# Interface mutations in an antibody Fv designed against a DUF2190 family protein

The starting design is an antibody Fv modelled against loops and strands of a DUF2190 family protein from unclassified Ignavibacteriota. All structures and binding effects described here are computed rather than measured.

Target: MPINNQTYNPLMTLTVVAGEALPANRFVDYSGNLCSAAKAALGATEIAWNNGDTASIITLGIAIVETADDFYKGDVVCTGANGKAANQSGSDPVVGRALDDASSGNYLRVLLTH

Starting design: VH: QVQLQESGPGLVAPSQSLSITCTVSGFSLTRSNVNWVRQPPGKGLEWLGMIRMRGGTVYNSALKSRLSISKDNSKSQVFLKMNSLHTDDTARYYCARIDKGLMGYWGQGTTLTVSS VL: DIVLTQSPASLSASVGETVTITCRASGNINKELAWYQQKQGKSPQLLVYYAYLLADGVPSRFSGSGSGTQYSLKINSLQPEDFGSYYCQHYYNNSWTFGGGTKLEIK

Co-folded model of the target and the binder:
């Protein structure tokens, strides 16, 4: 859901063969699987994909990702359970920064970083 | 080094109120959500509710009218209050840290017996 | 609301055996399912999340599987320390629900 008409902008997408069914708005790993918690992500899905689909993954820009944790605007974003957005613990690989305050079980605009 | 520890009254009469405290260390209540879960003797686990890092609460709908969860971030304490106790509320009560959407860290639990 | 039905309710097995515990959801939970171990007198400990991913420090003799409405936990080469209760739990759609549990007794 847009917030105050700010731009949602997936600047680059890459394709990967989905290694399993991928829900919308989730982080995906470099093998085309739903990203594990605290792991590096290739990017995020915009829509759902079936196993074996040639999935389009947002790798650069702003993506919307389902939340596993609560966030303050500007928080570091890492991967959580089921490819959801999570807070960083220790040296978890960073995926981006939160552009919104968000509660868990909701959606967050993530500024993806590489 | 994440730790949670529950403390409560142990024994309470029916119709009275319960107050259980979860004291946490190794993480900040301003950065994590916390669940409350109970387990009646010899039975399974039942989720009671959650308090969010920002202070909002979510409750099990079956118990919502009798539950109140609050916290004091500066004291690293989460509070569970339950009114109008029944003998069916006899259980071991746990708090658990939600991390990355998962309950990976639990307290040891504290036993509440509701008996006259 | 999605209900979890866990079976069997209790199970006896010898050290070295392989056991399987099942968890059926009343609706699709999209692999948003965890398994917990609870030893007598102790708090639950997370074993598995996303139906098949092992939590940190969990021995590889544990494995989870399933999708949609059907899930299972398998324990290969059962050890004495595996004695206790096992619970499935879904976290689908901002909800937290446990199965009824399986008590595993070692002969």
């Amino acid at each position: 859901m847009p917030i105050n008409n700010q731009t949602y902008n997936p600047l680059m997408t890459l394709t990967v063969v989905a290694g399993e069914a991928l829900p919308a708005n989730r982080f995906v790993d470099y093998s085309g699987n739903l990203c594990s918690a605290a792991k590096a992500a290739l990017g995020a899905t915009e829509i759902a994909w079936n196993n074996g689909d040639t999935a389009s993954i947002i790798t650069l820009g702003i993506a919307i990702v389902e939340t596993a944790d609560d966030f303050y605007k500007g928080d570091v974003v890492c991967t959580g359970a089921n490819g959801k957005a999570a807070n960083q613990s220790g040296s978890d690989p960073v995926v981006g920064r939160a552009l919104d305050d968000a509660s868990s079980g909701n959606y967050l605009r993530v500024l993806l970083t590489h | 080094q994440v730790q949670l520890q529950e403390s409560g009254p142990g024994l309470v009469a029916p119709s009275q109120s319960l107050s259980i405290t979860c004291t946490v260390s190794g993480f900040s209540l301003t950065r994590s959500n916390v669940n409350w879960v109970r387990q009646p003797p010899g039975k399974g686990l039942e989720w009671l509710g959650m308090i969010r890092m920002r202070g909002g609460t979510v409750y099990n709908s079956a118990l919502k009218s009798r539950l109140s969860i609050s916290k004091d971030n500066s004291k690293s304490q989460v509070f569970l209050k339950m009114n109008s106790l029944h003998t069916d509320d006899t259980a071991r009560y746990y708090c658990a840290r939600i991390d990355k959407g998962l309950m990976g860290y639990w307290g040891q639990g504290t036993t509440l017996t509701v008996s006259s | 609301d999605i209900v979890l039905t866990q079976s069997p309710a209790s199970l006896s097995a010898s050290v070295g055996e392989t056991v399987t515990i099942t968890c059926r959801a009343s609706g699709n939970i999209n692999k948003e399912l965890a398994w917990y171990q609870q030893k007598q007198g102790k708090s639950p400990q997370l074993l598995v999340y996303y139906a098949y991913l092992l939590a940190d420090g969990v021995p590889s003799r544990f494995s989870g599987s399933g999708s949609g409405t059907q899930y299972s936990l398998k324990i290969n080469s059962l050890q004495p320390e595996d004695f206790g209760s096992y619970y499935c739990q879904h976290y689908y759609n901002n909800s937290w629900t446990f199965g009824g549990g399986t008590k595993l007794e070692i002969k």

Numbering is sequential along each chain. VH faces an acidic surface, where its Arg31, Arg52 and Arg54 pair with target Asp75, Asp70 and Asp101, respectively, and CDR-H3 lies against target Gly80 and Ala81. VL gathers around target Asn82 and the basic residues nearby. Each step mutates the parent, the best design so far.

## 1. VH N33R

VH Asn33, in CDR-H1, hydrogen-bonds to target Asp70. With arginine here, predicted affinity falls. Arg33 forms a salt bridge with target Asp69 and hydrogen-bonds to Ser104 and the Ala68 backbone, but the Asp70 hydrogen bond disappears, as does the packing of VH Arg54 against target Asp101. In this parent, the losses may outweigh the gains.

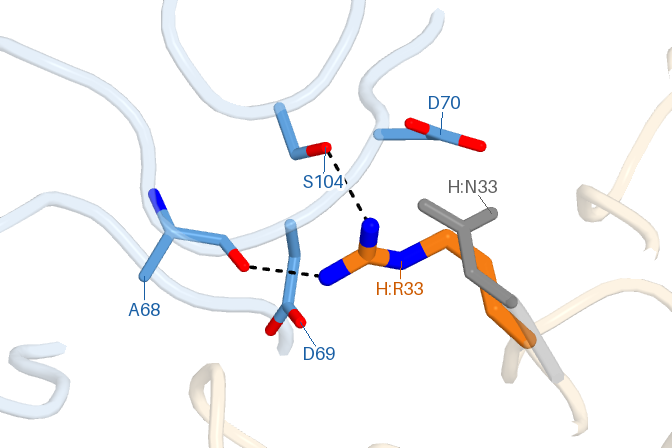
VH N33R, with the old side chain gray, the new one orange, and target Ala68, Asp69, Asp70 and Ser104 blue. Here and below, any dashes link polar atoms that lie close in one sampled model; the text follows the consensus of the predictions, so the two can differ.

## 2. VH G101N

In CDR-H3, the backbone of VH Gly101 hydrogen-bonds to target Asp69. Asparagine comes out far behind in the prediction, with no reliable binding pose. The loop may need glycine's flexibility or small size.

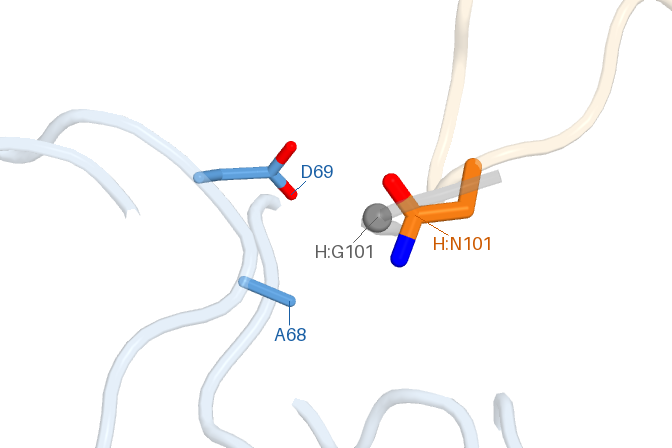
VH G101N beside target Ala68 and Asp69.

## 3. VL E32I

VL Glu32, in CDR-L1, forms salt bridges with target Arg26 and Lys84 but also lies near the like-charged Glu66. Isoleucine is expected to hurt greatly, and the Fv cannot be placed with confidence. The charge pairing probably matters more than any relief from repulsion.

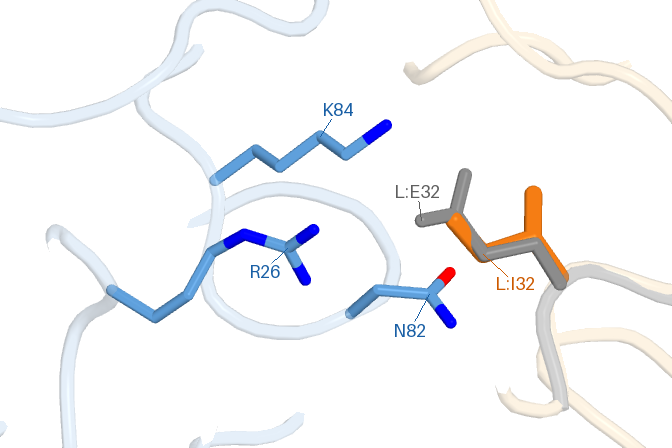
VL E32I laid onto the parent's pose, with target Arg26, Asn82 and Lys84.

## 4. VH M53F + R54S and VL K31F + N94K

In CDR-H2, VH Met53 rests against target Asp70, Phe71 and Tyr72, while VH Arg54 contacts Tyr72 and Asp101. VL Lys31 only grazes target Glu20 and Asn82, and VL Asn94 brushes Ser104. The modelled interface deteriorates sharply, leaving no dependable pose. No single mutation can be blamed.

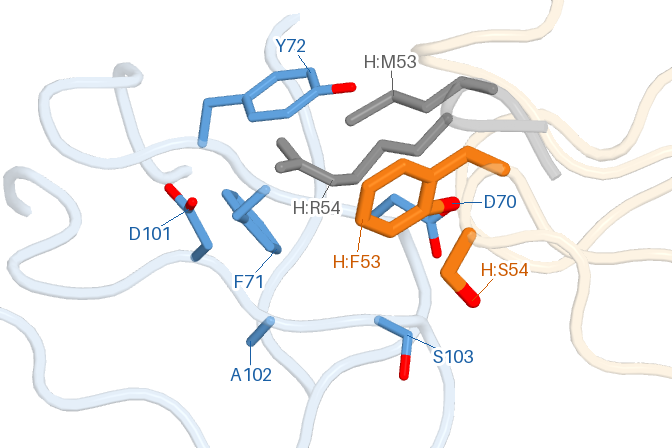
VH M53F + R54S with target Asp70, Phe71, Tyr72 and Asp101.

## 5. VH M53R

Arginine replaces the methionine lying against target Asp70, Phe71 and Tyr72. Predicted affinity falls steeply, and the binding mode becomes uncertain. Despite the nearby acid, this partly aromatic patch seems to prefer an uncharged partner.

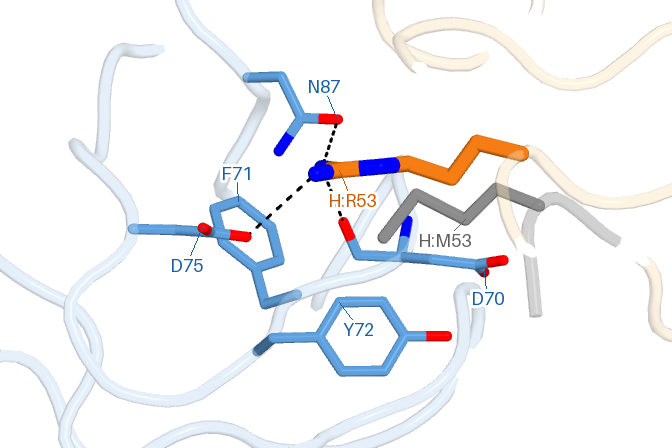
VH M53R among target Asp70, Phe71, Tyr72 and Asp75.

## 6. VH L102M

VH Leu102, in CDR-H3, sits against target Ala81. Methionine comes out far behind in the prediction and yields no trustworthy pose. Both side chains are hydrophobic, so leucine's branched shape may matter, though the contact hardly explains so large an effect.

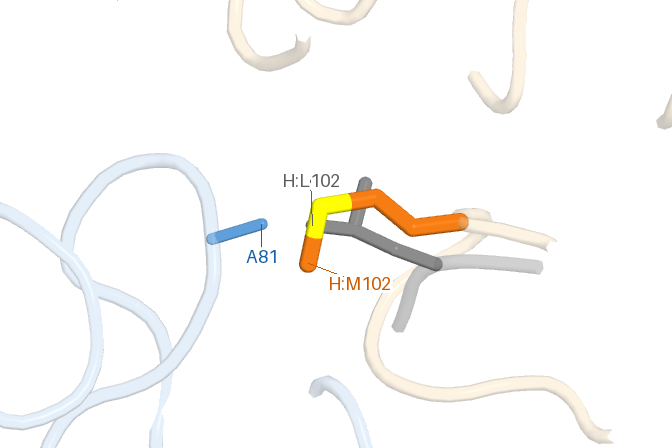
VH L102M laid onto the parent's pose beside target Ala81.

## 7. VH M53R + D99Y and VL N30E + Y50D

Besides the Met53 contact with target Tyr72 and its neighbors, this step alters VH Asp99, close to target Asp69, and VL Asn30, which skims Pro23 and Asn82. It also replaces VL Tyr50, which hydrogen-bonds to target Glu20 and covers Leu34 and Asn82. The combination is expected to hurt severely, and no clear pose emerges. M53R could suffice to explain this, so the other mutations cannot be judged.

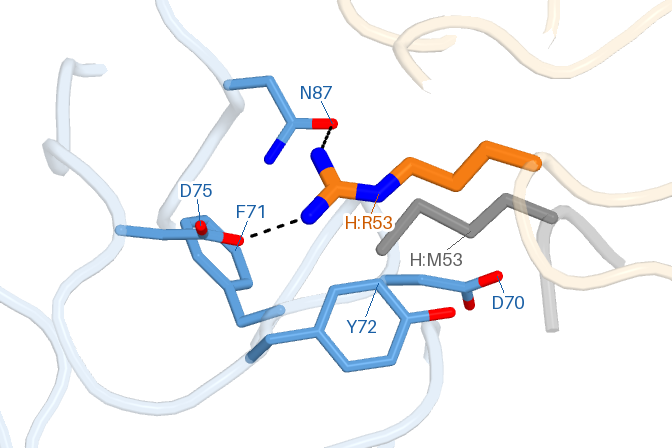
VH M53R, from this combination, with target Asp70, Phe71 and Tyr72.

## 8. VH M53K

Lysine, unbranched like methionine, takes the position against target Asp70, Phe71 and Tyr72. The modelled interface deteriorates greatly and the pose is unresolved. As with arginine, a charge probably suits this packing site poorly.

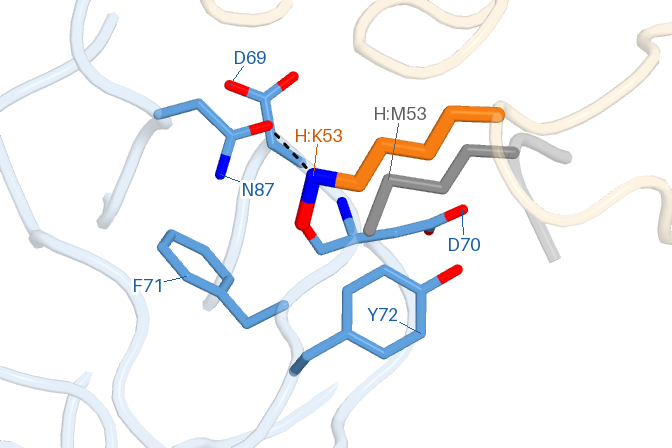
VH M53K near target Asp69, Asp70, Phe71 and Tyr72.

## 9. VH K100H

VH Lys100, in CDR-H3, lies along target Gly80 and Ala86, forms a salt bridge with Asp92, and hydrogen-bonds to Asp69, Ala81 and Asn87. Predicted affinity rises with histidine, and this variant becomes the parent. His100 keeps the packing and the backbone bond to Ala81, adds contact with target Ala37, and hydrogen-bonds to Asp92. The ring's fit among these small residues may outweigh the lost polar interactions.

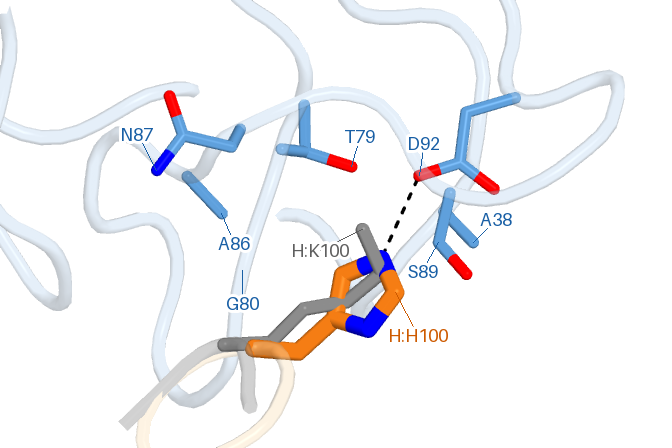
VH K100H with target Gly80, Ala86, Asn87 and Asp92.

## 10. VL W96Y

VL Trp96, in CDR-L3, makes no consistent contact with the target. Tyrosine comes out behind in the prediction, so the parent stands. It also stays clear of the target, and the contacts leave the result unexplained.

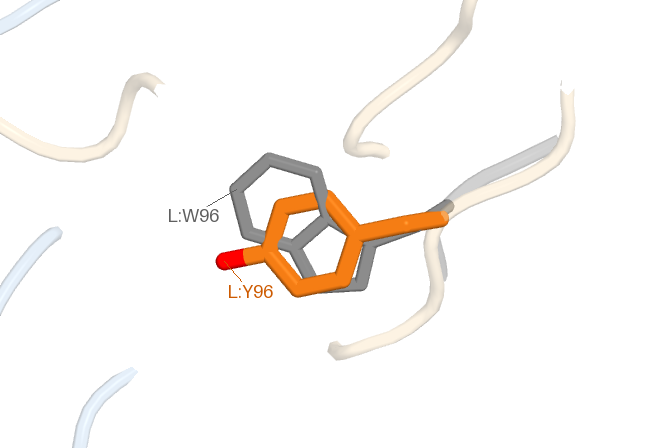
VL W96Y, with no target residue close enough to draw.

## 11. VL Y91V

VL Tyr91, in CDR-L3, leans on target Asn82 and hydrogen-bonds to it. The modelled interface improves with valine, which is carried forward. Val91 has no lasting target contact, but VL Glu32 no longer sits close to target Glu66. The benefit may therefore come indirectly, through reduced repulsion.

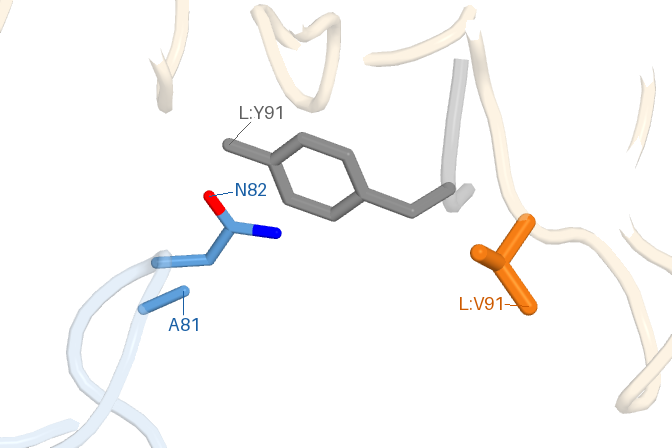
VL Y91V beside target Ala81 and Asn82.

## 12. VL Y49L

In the current parent, the framework residue VL Tyr49 covers target Ala37 and Ala81 and hydrogen-bonds to the Ala37 backbone. Leucine is expected to hurt badly, with no secure placement of the Fv. It lacks both the flat ring and the hydroxyl, either of which may be needed here.

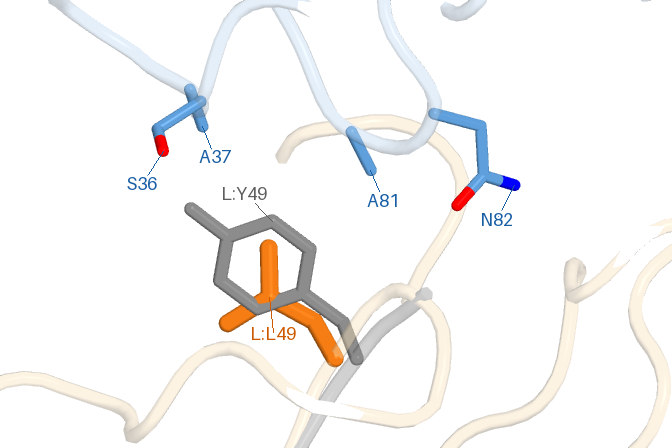
VL Y49L laid onto the parent's pose, with target Ser36, Ala37, Ala81 and Asn82.

## 13. VL Y92H

VL Tyr92, in CDR-L3, has no persistent partner on the target. Histidine comes out ahead in the prediction and joins the parent. It finds no partner either, so direct contacts do not explain the gain.

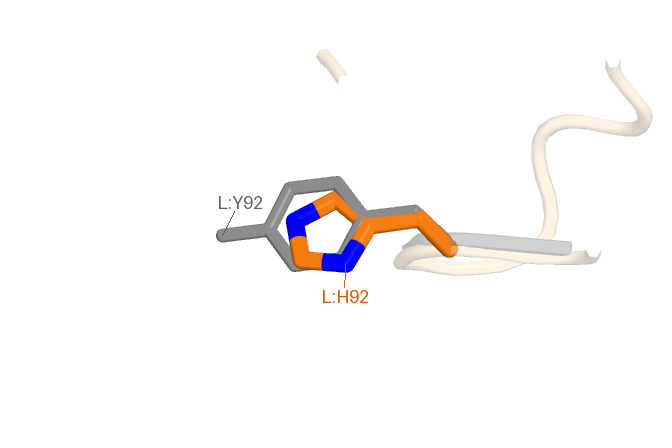
VL Y92H, with no target residue near enough to show.

## 14. VH N33R + V34I + R54S and VL W96Y

VH Asn33 hydrogen-bonds to target Asp70, and VH Arg54 contacts Tyr72, Asp101 and the Ala102 backbone. Neither VH Val34 nor VL Trp96 touches the target consistently. Predicted affinity rises, and all four mutations are kept.

Arg33 again engages target Ala68, Asp69 and Ser104, while Ser54 merely brushes Tyr72, and Ile34 and Tyr96 make no regular contact. VH Asp99 gains a hydrogen bond to target Ser89, although VH Arg31, Arg52 and Met53 each give up some contact. N33R and W96Y were each unfavorable alone in earlier parents, so their effects may depend on their surroundings, but no one mutation can be credited.

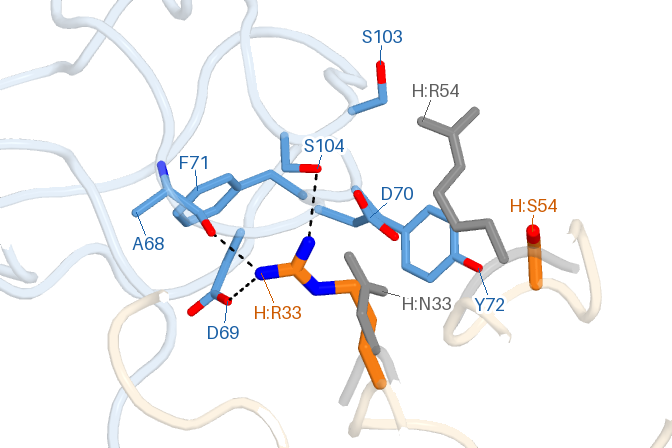
VH N33R + R54S with target Ala68, Asp69, Asp70, Tyr72 and Ser104.

## 15. VL E32G

VL Glu32 now rests against target Asn82 while still pairing with Arg26 and Lys84. With glycine, the modelled interface deteriorates sharply and no reliable pose remains. Loss of the salt bridges is the likely cause.

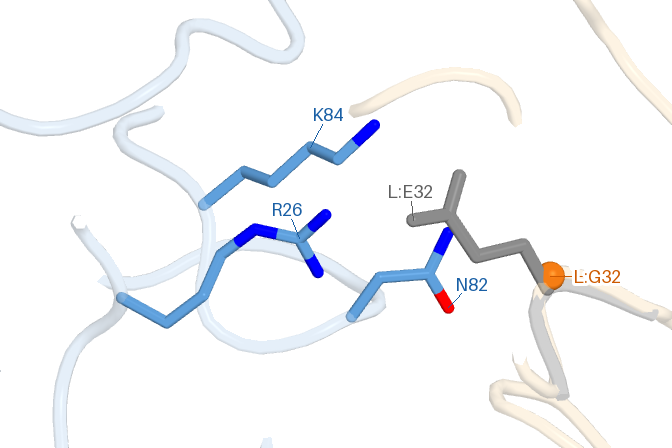
VL E32G laid onto the parent's pose, with target Arg26, Asn82 and Lys84.

## 16. VL E32M

Methionine offers a neutral chain of similar length to the glutamate that reaches target Arg26 and Lys84. Predicted affinity falls far below the parent's, and the placement is uncertain. Length apparently cannot substitute for charge.

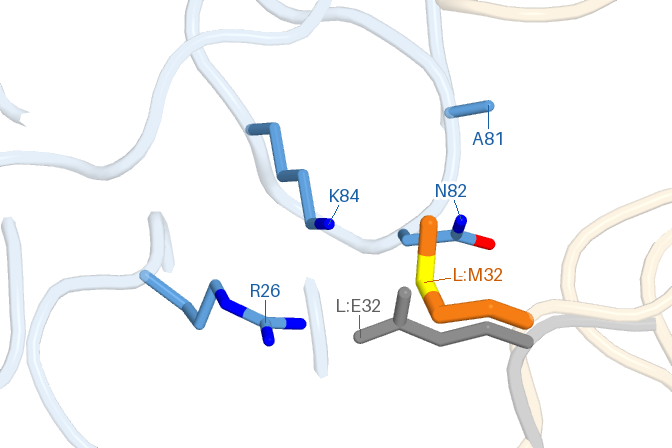
VL E32M laid onto the parent's pose, with target Arg26, Ala81, Asn82 and Lys84.

## 17. VH R33N + R52G + H100K + G104L

This step reverts VH Arg33, paired with target Asp69, and VH His100, which contacts Ala37, Gly80, Ala81 and Asp92. It also removes VH Arg52, bonded to target Asp70 and Ser104, and enlarges VH Gly104, which has no regular target contact. The variant comes out far behind in the prediction.

Lys100 regains its salt bridge with target Asp92, but Asn33 and Gly52 scarcely reach the acidic loop, and Leu104 adds no contact. Losing the arginines plausibly matters most, although this step does not isolate them.

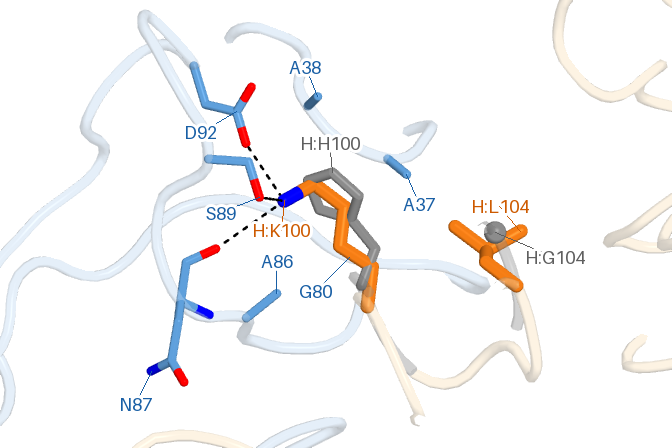
VH H100K + G104L with target Ala37, Gly80, Ala86 and Asp92.

## 18. VL E32A

Alanine puts a methyl group where VL Glu32 meets target Arg26, Asn82 and Lys84. It is expected to hurt greatly and gives no dependable pose. As with isoleucine, glycine and methionine, the missing carboxylate is the simplest explanation.

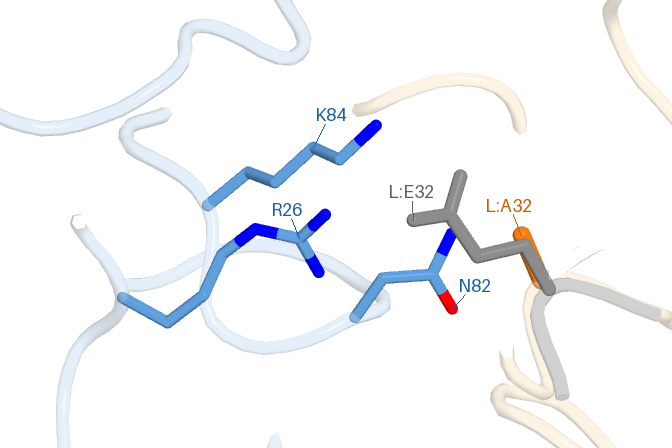
VL E32A laid onto the parent's pose, with target Arg26, Asn82 and Lys84.

## The resulting design and what the target favors

The best design comes from step 14 and is far ahead of the start in the prediction. It carries VH N33R + V34I + R54S + K100H and VL Y91V + Y92H + W96Y, and its interface is modelled with confidence.

Final design: VH: QVQLQESGPGLVAPSQSLSITCTVSGFSLTRSRINWVRQPPGKGLEWLGMIRMSGGTVYNSALKSRLSISKDNSKSQVFLKMNSLHTDDTARYYCARIDHGLMGYWGQGTTLTVSS VL: DIVLTQSPASLSASVGETVTITCRASGNINKELAWYQQKQGKSPQLLVYYAYLLADGVPSRFSGSGSGTQYSLKINSLQPEDFGSYYCQHVHNNSYTFGGGTKLEIK

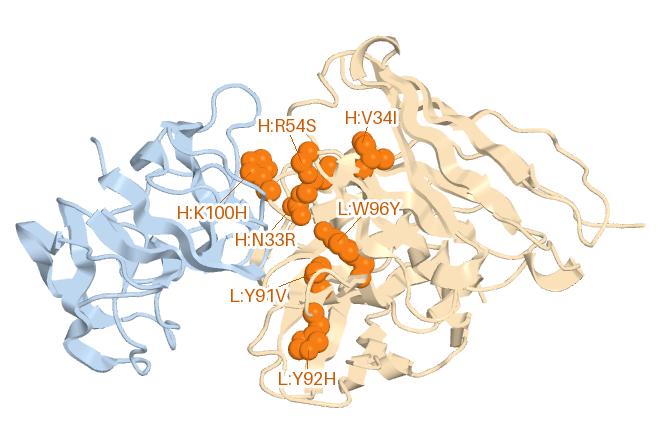
The final complex, with the target pale blue, the binder pale orange, and side chains that differ from the start as orange spheres.

The predictions favor charges matched to each part of the target. VH Arg31, Arg33 and Arg52 meet target Asp75, Asp69 and Asp70, although Arg33 is favored only in combination. VL Glu32 meets target Arg26 and Lys84, and every neutral replacement tried is strongly disfavored.

Elsewhere, they favor close packing: VH Met53 against target Tyr72, and VH His100, VH Leu102 and VL Tyr49 around target Ala37, Gly80 and Ala81, with glycine retained at VH 101. Valine at VL 91 and histidine at VL 92 are preferred to tyrosine despite lacking steady target contacts. The changes to avoid, on these predictions, are removing the acid at VL 32, placing a positive charge at VH 53, and reshaping the close fit at VH 101, VH 102 or VL 49.